The target is a spore coat protein from Anaeromonas, possibly a single domain of it: MDILNRKEMDSQMLHFIDEQLQEELLMQKKYINYSNQLFDSELKDICISGSKKHKENYDSILNYLTAKEGS

The starting design is a 94-residue minibinder: MSSNELLNPDYVAAMEEELDELYDALAERKGEDLADLLVGYISQSFAISVNFKRRLAEEGLSEEEIESIAGNDEEETTERKIAVLKRILEAAES

Modelled complex:
Amino acid sequence: MDILNRKEMDSQMLHFIDEQLQEELLMQKKYINYSNQLFDSELKDICISGSKKHKENYDSILNYLTAKEGS
Amino acid sequence: MSSNELLNPDYVAAMEEELDELYDALAERKGEDLADLLVGYISQSFAISVNFKRRLAEEGLSEEEIESIAGNDEEETTERKIAVLKRILEAAES
């Protein structure tokens, strides 16, 4: 059971991380779309900053995954 | 009826506490790098959504208007991810 649990846990973690990666990409697009719908410049800036942060998160997660694979 | 729980400071504090506890457990079991990867980015995404909804409320938008613009997905998504992480930790212990 330990071997199976370890393998399923690794698979569950990879699936979870892949979902997080896709959600970071989705949130980038959502915040850009919000900025295009808002009229107030301060609210637009918040949306653009949020989108940028999600892009940074996407890049960091991807870099972690490629470093762990050993290329 | 919709609920804008991200505008409720008690809900936000409870979620942040739960995420902190998950971070600590994962960091102890799997190391800080993996805890950052699994929990840290969820915490950041949650904080971004909380800040955005607060700023909409500060600009005078009603809770219905905020839901129409920003949705209500982050509460459910964060809770679902916490549940999955708890199952991952439980599987590692058995």
């Amino acid at each position: 059971m330990d071997i199976l649990n370890r393998k399923e846990m690794d698979s569950q973690m990879l699936h979870f991380i892949d979902e997080q990666l896709q959600e970071e990409l989705l949130m980038q697009k959502k915040y850009i779309n919000y900025s295009n719908q808002l009229f107030d410049s301060e609210l637009k800036d918040i949306c653009i900053s949020g989108s940028k942060k999600h892009k940074e998160n996407y890049d960091s997660i991807l870099n972690y995954l490629t470093a762990k694979e050993g290329s | 009826m919709s609920s804008n729980e991200l505008l409720n400071p008690d809900y936000v504090a409870a979620m942040e506490e739960e995420l902190d506890e998950l971070y600590d457990a994962l960091a102890e079991r799997k190391g800080e790098d993996l805890a950052d990867l699994l929990v840290g980015y969820i915490s950041q995404s949650f904080a971004i959504s909380v800040n955005f909804k607060r700023r909409l409320a500060e600009e005078g938008l009603s809770e219905e208007e905020i839901e129409s613009i920003a949705g209500n997905d982050e509460e459910e998504t964060t809770e679902r991810k916490i549940a999955v992480l708890k199952r991952i930790l439980e599987a590692a212990e058995s």

The site is mostly helical. It includes a hydrophobic patch around target M13, F16, I17, I61 and Y64, another around Y31, Y34, L38 and L43, and polar residues such as Q20, E23 and N57. All structures are computed, and each edit's effect is judged from a predicted interface rather than measured. Every variant edits the incumbent, the best binder so far, and is compared with it.

## Variant 1

What does S45L do in the binder's third helix?

It ranks lower. Serine only grazes target E24 and H54, and with leucine the binder cannot be placed reliably. A larger, nonpolar side chain may fit poorly beside these polar residues.

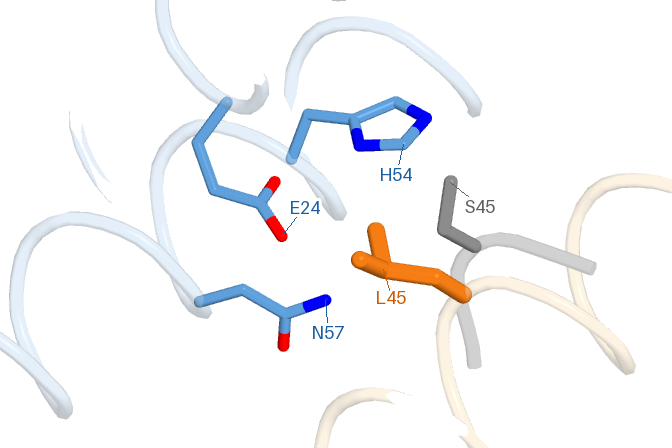
S45L is shown with target E24, H54 and N57, with the old side chain gray, the new one orange and target residues blue. In every panel, a dashed line is a polar contact in that particular model; a bond that most other predictions lack is treated as absent in the text.

## Variant 2

How does L38R, in the same helix, fare?

It is predicted to be neutral and is not kept. Binder L38 rests on target F16 and I17, whereas arginine meets target L43 in a different pose. The tie therefore does not show that the original patch accepts a charge.

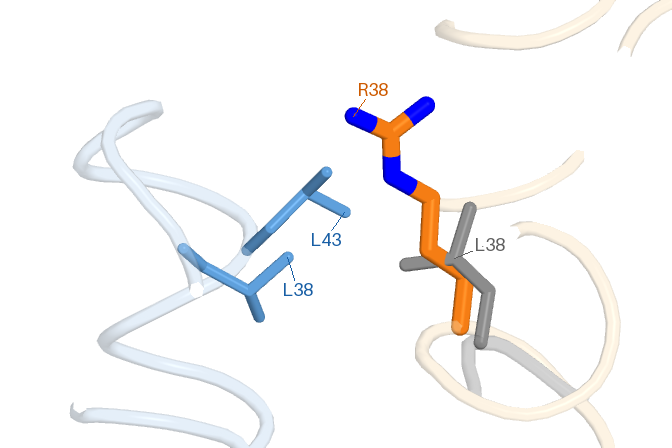
L38R is shown with target L38 and L43, the old binder laid onto the new pose.

## Variant 3

What follows from I69L in the fourth helix?

The variant ranks far higher and becomes the incumbent. Isoleucine just brushes target Y34 and L38, while leucine packs against both and against Q37. Moving the branch away from the backbone probably lets the same hydrophobic bulk fit this surface better.

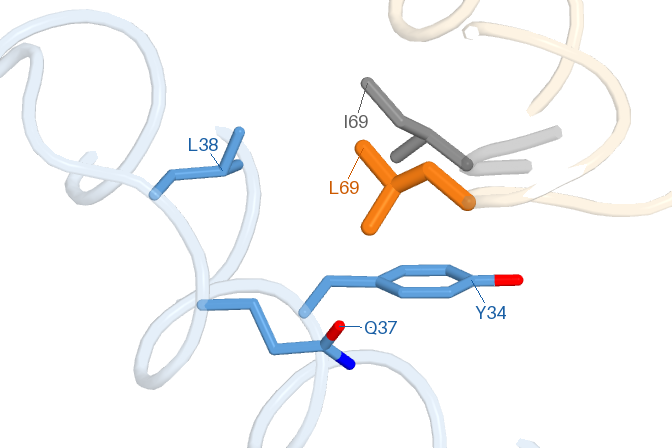
I69L is shown with target Y34, Q37 and L38.

## Variant 4

How does K81F, in the fifth helix, compare?

It is predicted to impair binding greatly. Lysine lies against target F16 and hydrogen-bonds to Q20, while phenylalanine yields no dependable pose. Lysine's combination of a hydrocarbon stem and a polar tip seems to matter, since the ring cannot supply that bond.

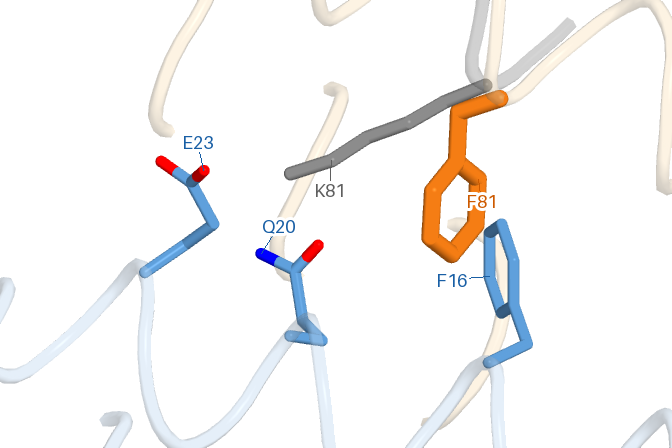
K81F is shown with target F16, Q20 and E23, the variant laid onto the earlier design's pose.

## Variant 5

What happens with F52L in the third helix?

The modelled interaction gets much weaker. Phenylalanine spans target Y31, Y34, L38 and C47, but leucine keeps only the tyrosines. A new contact between binder A70 and target Y34 does not compensate, suggesting that this pocket needs the ring's reach.

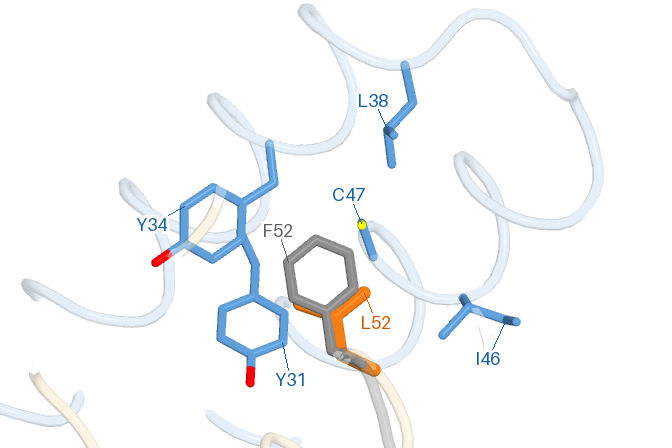
F52L is shown with target Y31, Y34, L38, I46 and C47.

## Variant 6

Where does the third-helix edit I42D rank?

It ranks far lower. Isoleucine sits against target F16, and with aspartate the pose becomes uncertain. Burying a carboxylate beside an aromatic ring probably costs hydration with little in return.

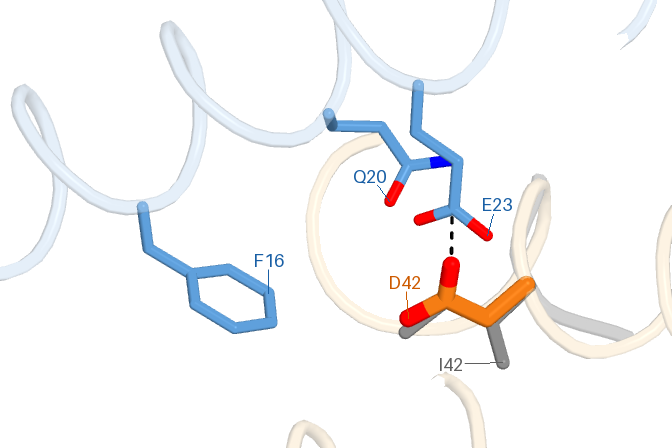
I42D is shown with target F16, Q20 and E23.

## Variant 7

What about I42H at the same position?

It is inferior by the score. Histidine gives up target F16 and only skims Q20. Elsewhere, binder L69 loses target L38, while binder R80 gains a salt bridge to target E19. Both replacements point to a preference for a nonpolar side chain here in this incumbent.

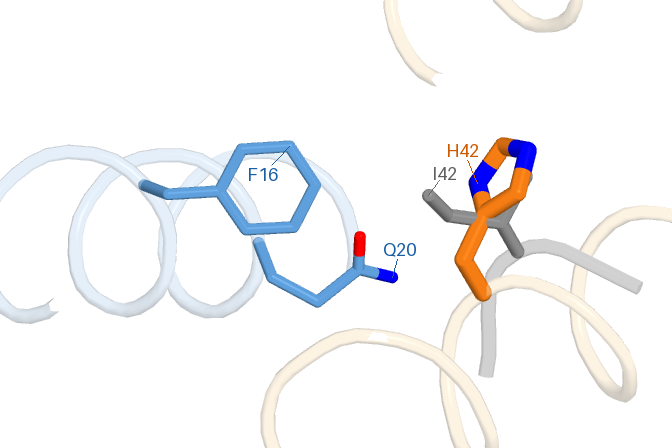
I42H is shown with target F16 and Q20.

## Variant 8

What does L69R do in the fourth helix?

It is predicted to be strongly deleterious. Leucine's packing against target Y34, Q37 and L38 gives way to a backbone hydrogen bond with Y34. Binder L34 gains target Y64, and binder E74 and R80 form salt bridges with target K30 and E19, but the lost hydrophobic fit apparently outweighs these gains.

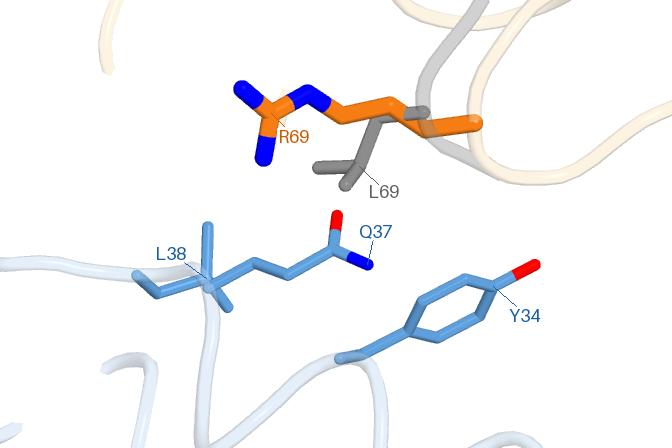
L69R is shown with target Y34, Q37 and L38.

## Variant 9

How does the design respond to L37E in the third helix?

Predicted binding is much weaker. Leucine nestles among target I17, I61 and Y64, whereas glutamate finds no lasting partner, probably because this patch is too nonpolar. The pose shifts, separating binder S49, F52 and R55 from target Y31, L38 and E42, respectively.

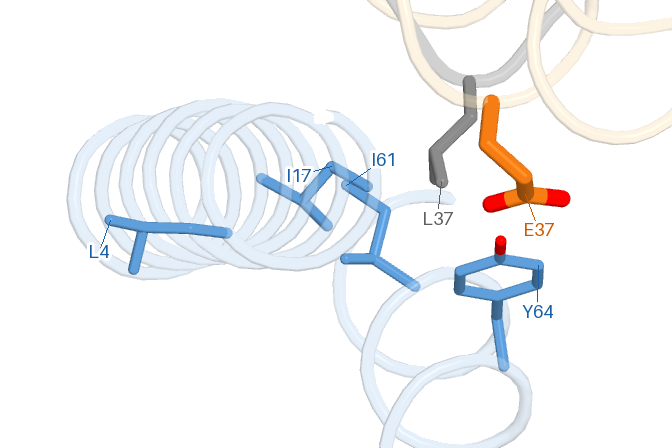
L37E is shown with target L4, I17, I61 and Y64.

## Variant 10

And what does L37P do there?

It ranks about level, and the incumbent stays. Proline contacts target Y34 in a different pose, in place of leucine's I17, I61 and Y64. Proline usually disturbs helices, so this tie may reflect an alternative arrangement rather than tolerance in the original one.

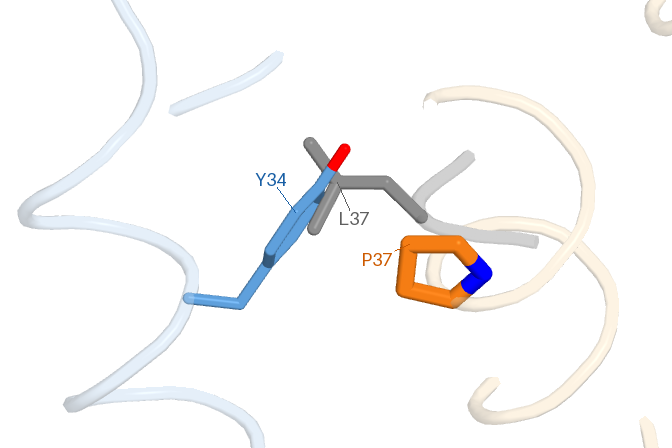
L37P is shown with target Y34, the old binder laid onto the new pose.

## Variant 11

What comes of L61Y in a binder loop?

It is predicted to improve binding and joins I69L in the incumbent. Leucine has no consistent target contact, but tyrosine reaches target L38 and L43. Binder R80 also gains a salt bridge to target E19. The longer aromatic side chain plausibly extends the hydrophobic cover provided by binder F52 and L56.

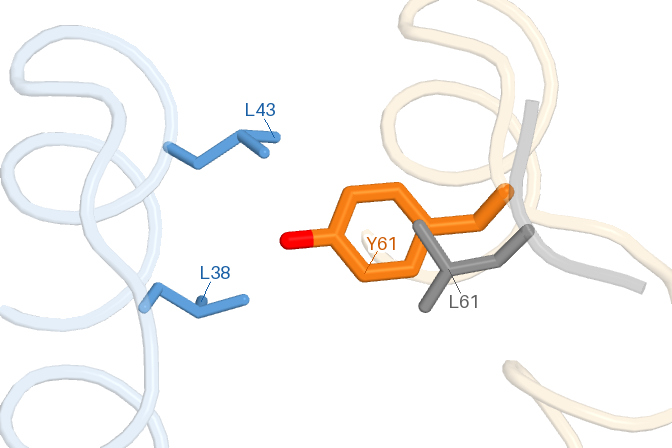
L61Y is shown with target L38 and L43.

## Variant 12

How does L38T fare in the third helix?

It ranks lower. Threonine retains target F16 and I17 and adds a backbone hydrogen bond to Q20. Binder L37 also bonds to target Q20 through the backbone but loses I17, while binder L26 and K30 gain target M13 and D10. These contacts do not readily explain the decline.

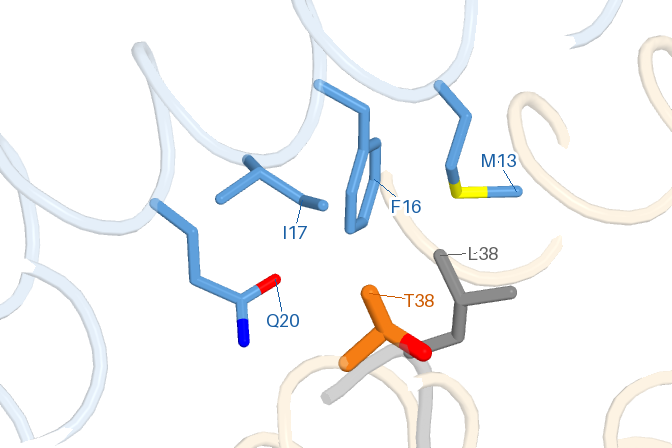
L38T is shown with target M13, F16, I17 and Q20.

## Variant 13

What is the effect of Y41V, a turn further along?

The variant is superior by the score and becomes the incumbent. Tyrosine lies against target N57, S60 and I61; valine keeps N57 and I61 and adds a backbone hydrogen bond to N57.

Binder L34 gains target Y64, binder L37 gains target S60, and binder Q44 bonds to the backbone of target K53. Meanwhile, binder L37 and L38 lose target I17, and binder I42 loses target F16. The smaller side chain may let the helix settle toward the target's K53 to Y64 stretch.

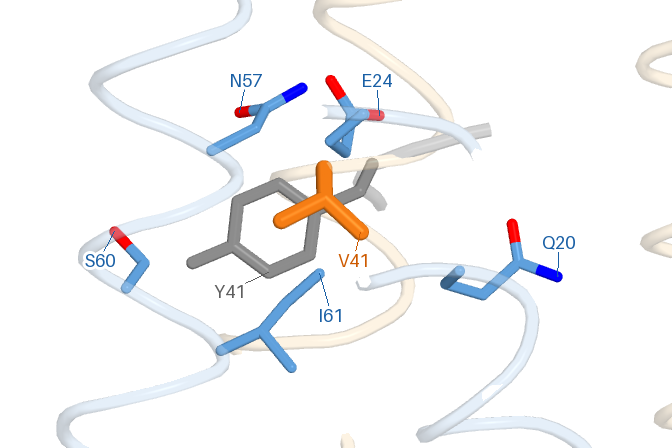
Y41V is shown with target Q20, E24, N57, S60 and I61.

## Variant 14

Where does R55Q, late in the third helix, leave the design?

Predicted binding is essentially unchanged, and the edit is not kept. Glutamine loses arginine's salt bridge to target E42 but still rests on I46. That charge pair appears to contribute little, perhaps because water competes for it.

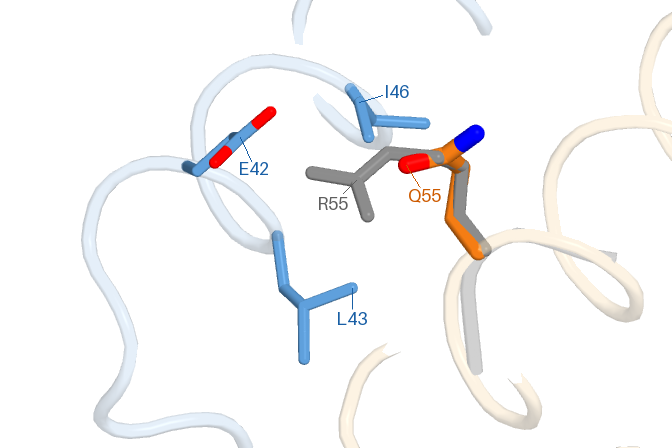
R55Q is shown with target E42, L43 and I46.

## Variant 15

What does K81F do in the fifth helix of the present incumbent?

The modelled interaction weakens sharply. Lysine here packs against target F16 and Q20, hydrogen-bonds to Q20 and forms a salt bridge with E23. Phenylalanine holds no stable contact, and the pose shifts. As in the earlier background, a ring seems unable to replace lysine's polar interactions.

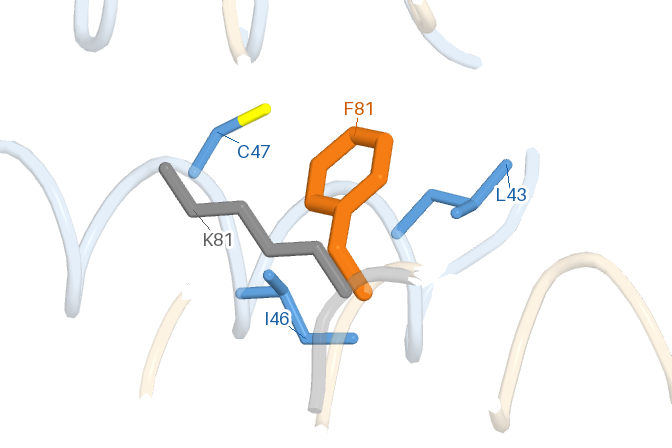
K81F is shown with target L43, I46 and C47, the old binder laid onto the new pose.

## Variant 16

How does A70M, in the fourth helix, compare?

It is predicted to be neutral, so alanine stays. Methionine turns a glancing touch on target Y34 into packing. The added contact brings no evident benefit, possibly because restraining a flexible side chain has its own cost.

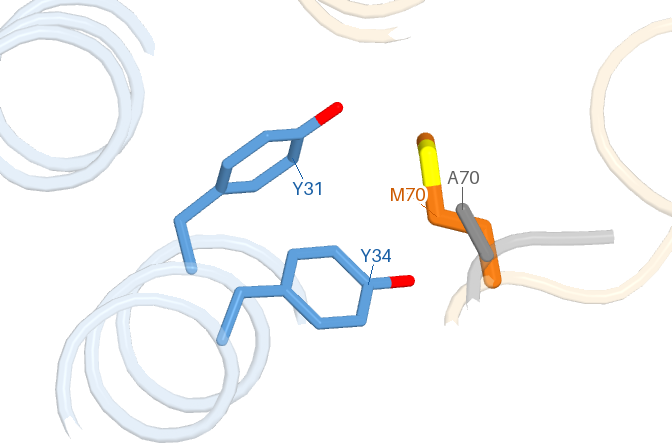
A70M is shown with target Y31 and Y34.

## The resulting design

The best design carries I69L+L61Y+Y41V, ranks far higher than the start and has a confidently predicted interface: MSSNELLNPDYVAAMEEELDELYDALAERKGEDLADLLVGVISQSFAISVNFKRRLAEEGYSEEEIESLAGNDEEETTERKIAVLKRILEAAES

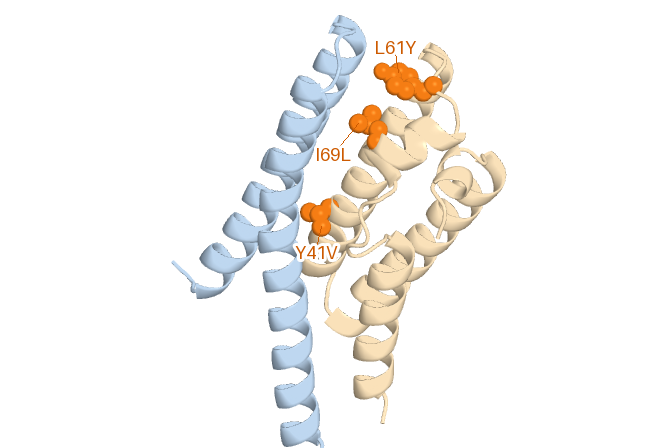
The final complex is shown with the target pale blue, the binder pale orange and the side chains changed by I69L+L61Y+Y41V as orange spheres.

## What this target wants

The predictions favor well-fitted hydrophobic cover around target Y31, Y34, L38 and L43, with phenylalanine at binder position 52, tyrosine at 61 and leucine at 69. Leucine brings a large gain when introduced, although it is not among the final model's steady contacts, and binder Y61 retains only target L43 there.

Along the binder's third helix, they favor leucines at 37 and 38 and a compact valine at 41, facing the target surface formed by F16, N57, I61 and Y64. Isoleucine is preferred at binder 42, though it is tested only before Y41V removes its contact. At binder 81, lysine suits the mixed surface of target F16, Q20 and E23. Binder Q44, I48, L85 and I88 also line the interface but are untested.

The predictions argue against acidic residues at binder 37 or 42, histidine at 42, threonine at 38, leucine at 45 or 52, arginine at 69 and phenylalanine at 81. The salt bridge at 55 and extra bulk at 70 appear optional, and a tie reached through a different pose is no evidence that an edit suits the original site.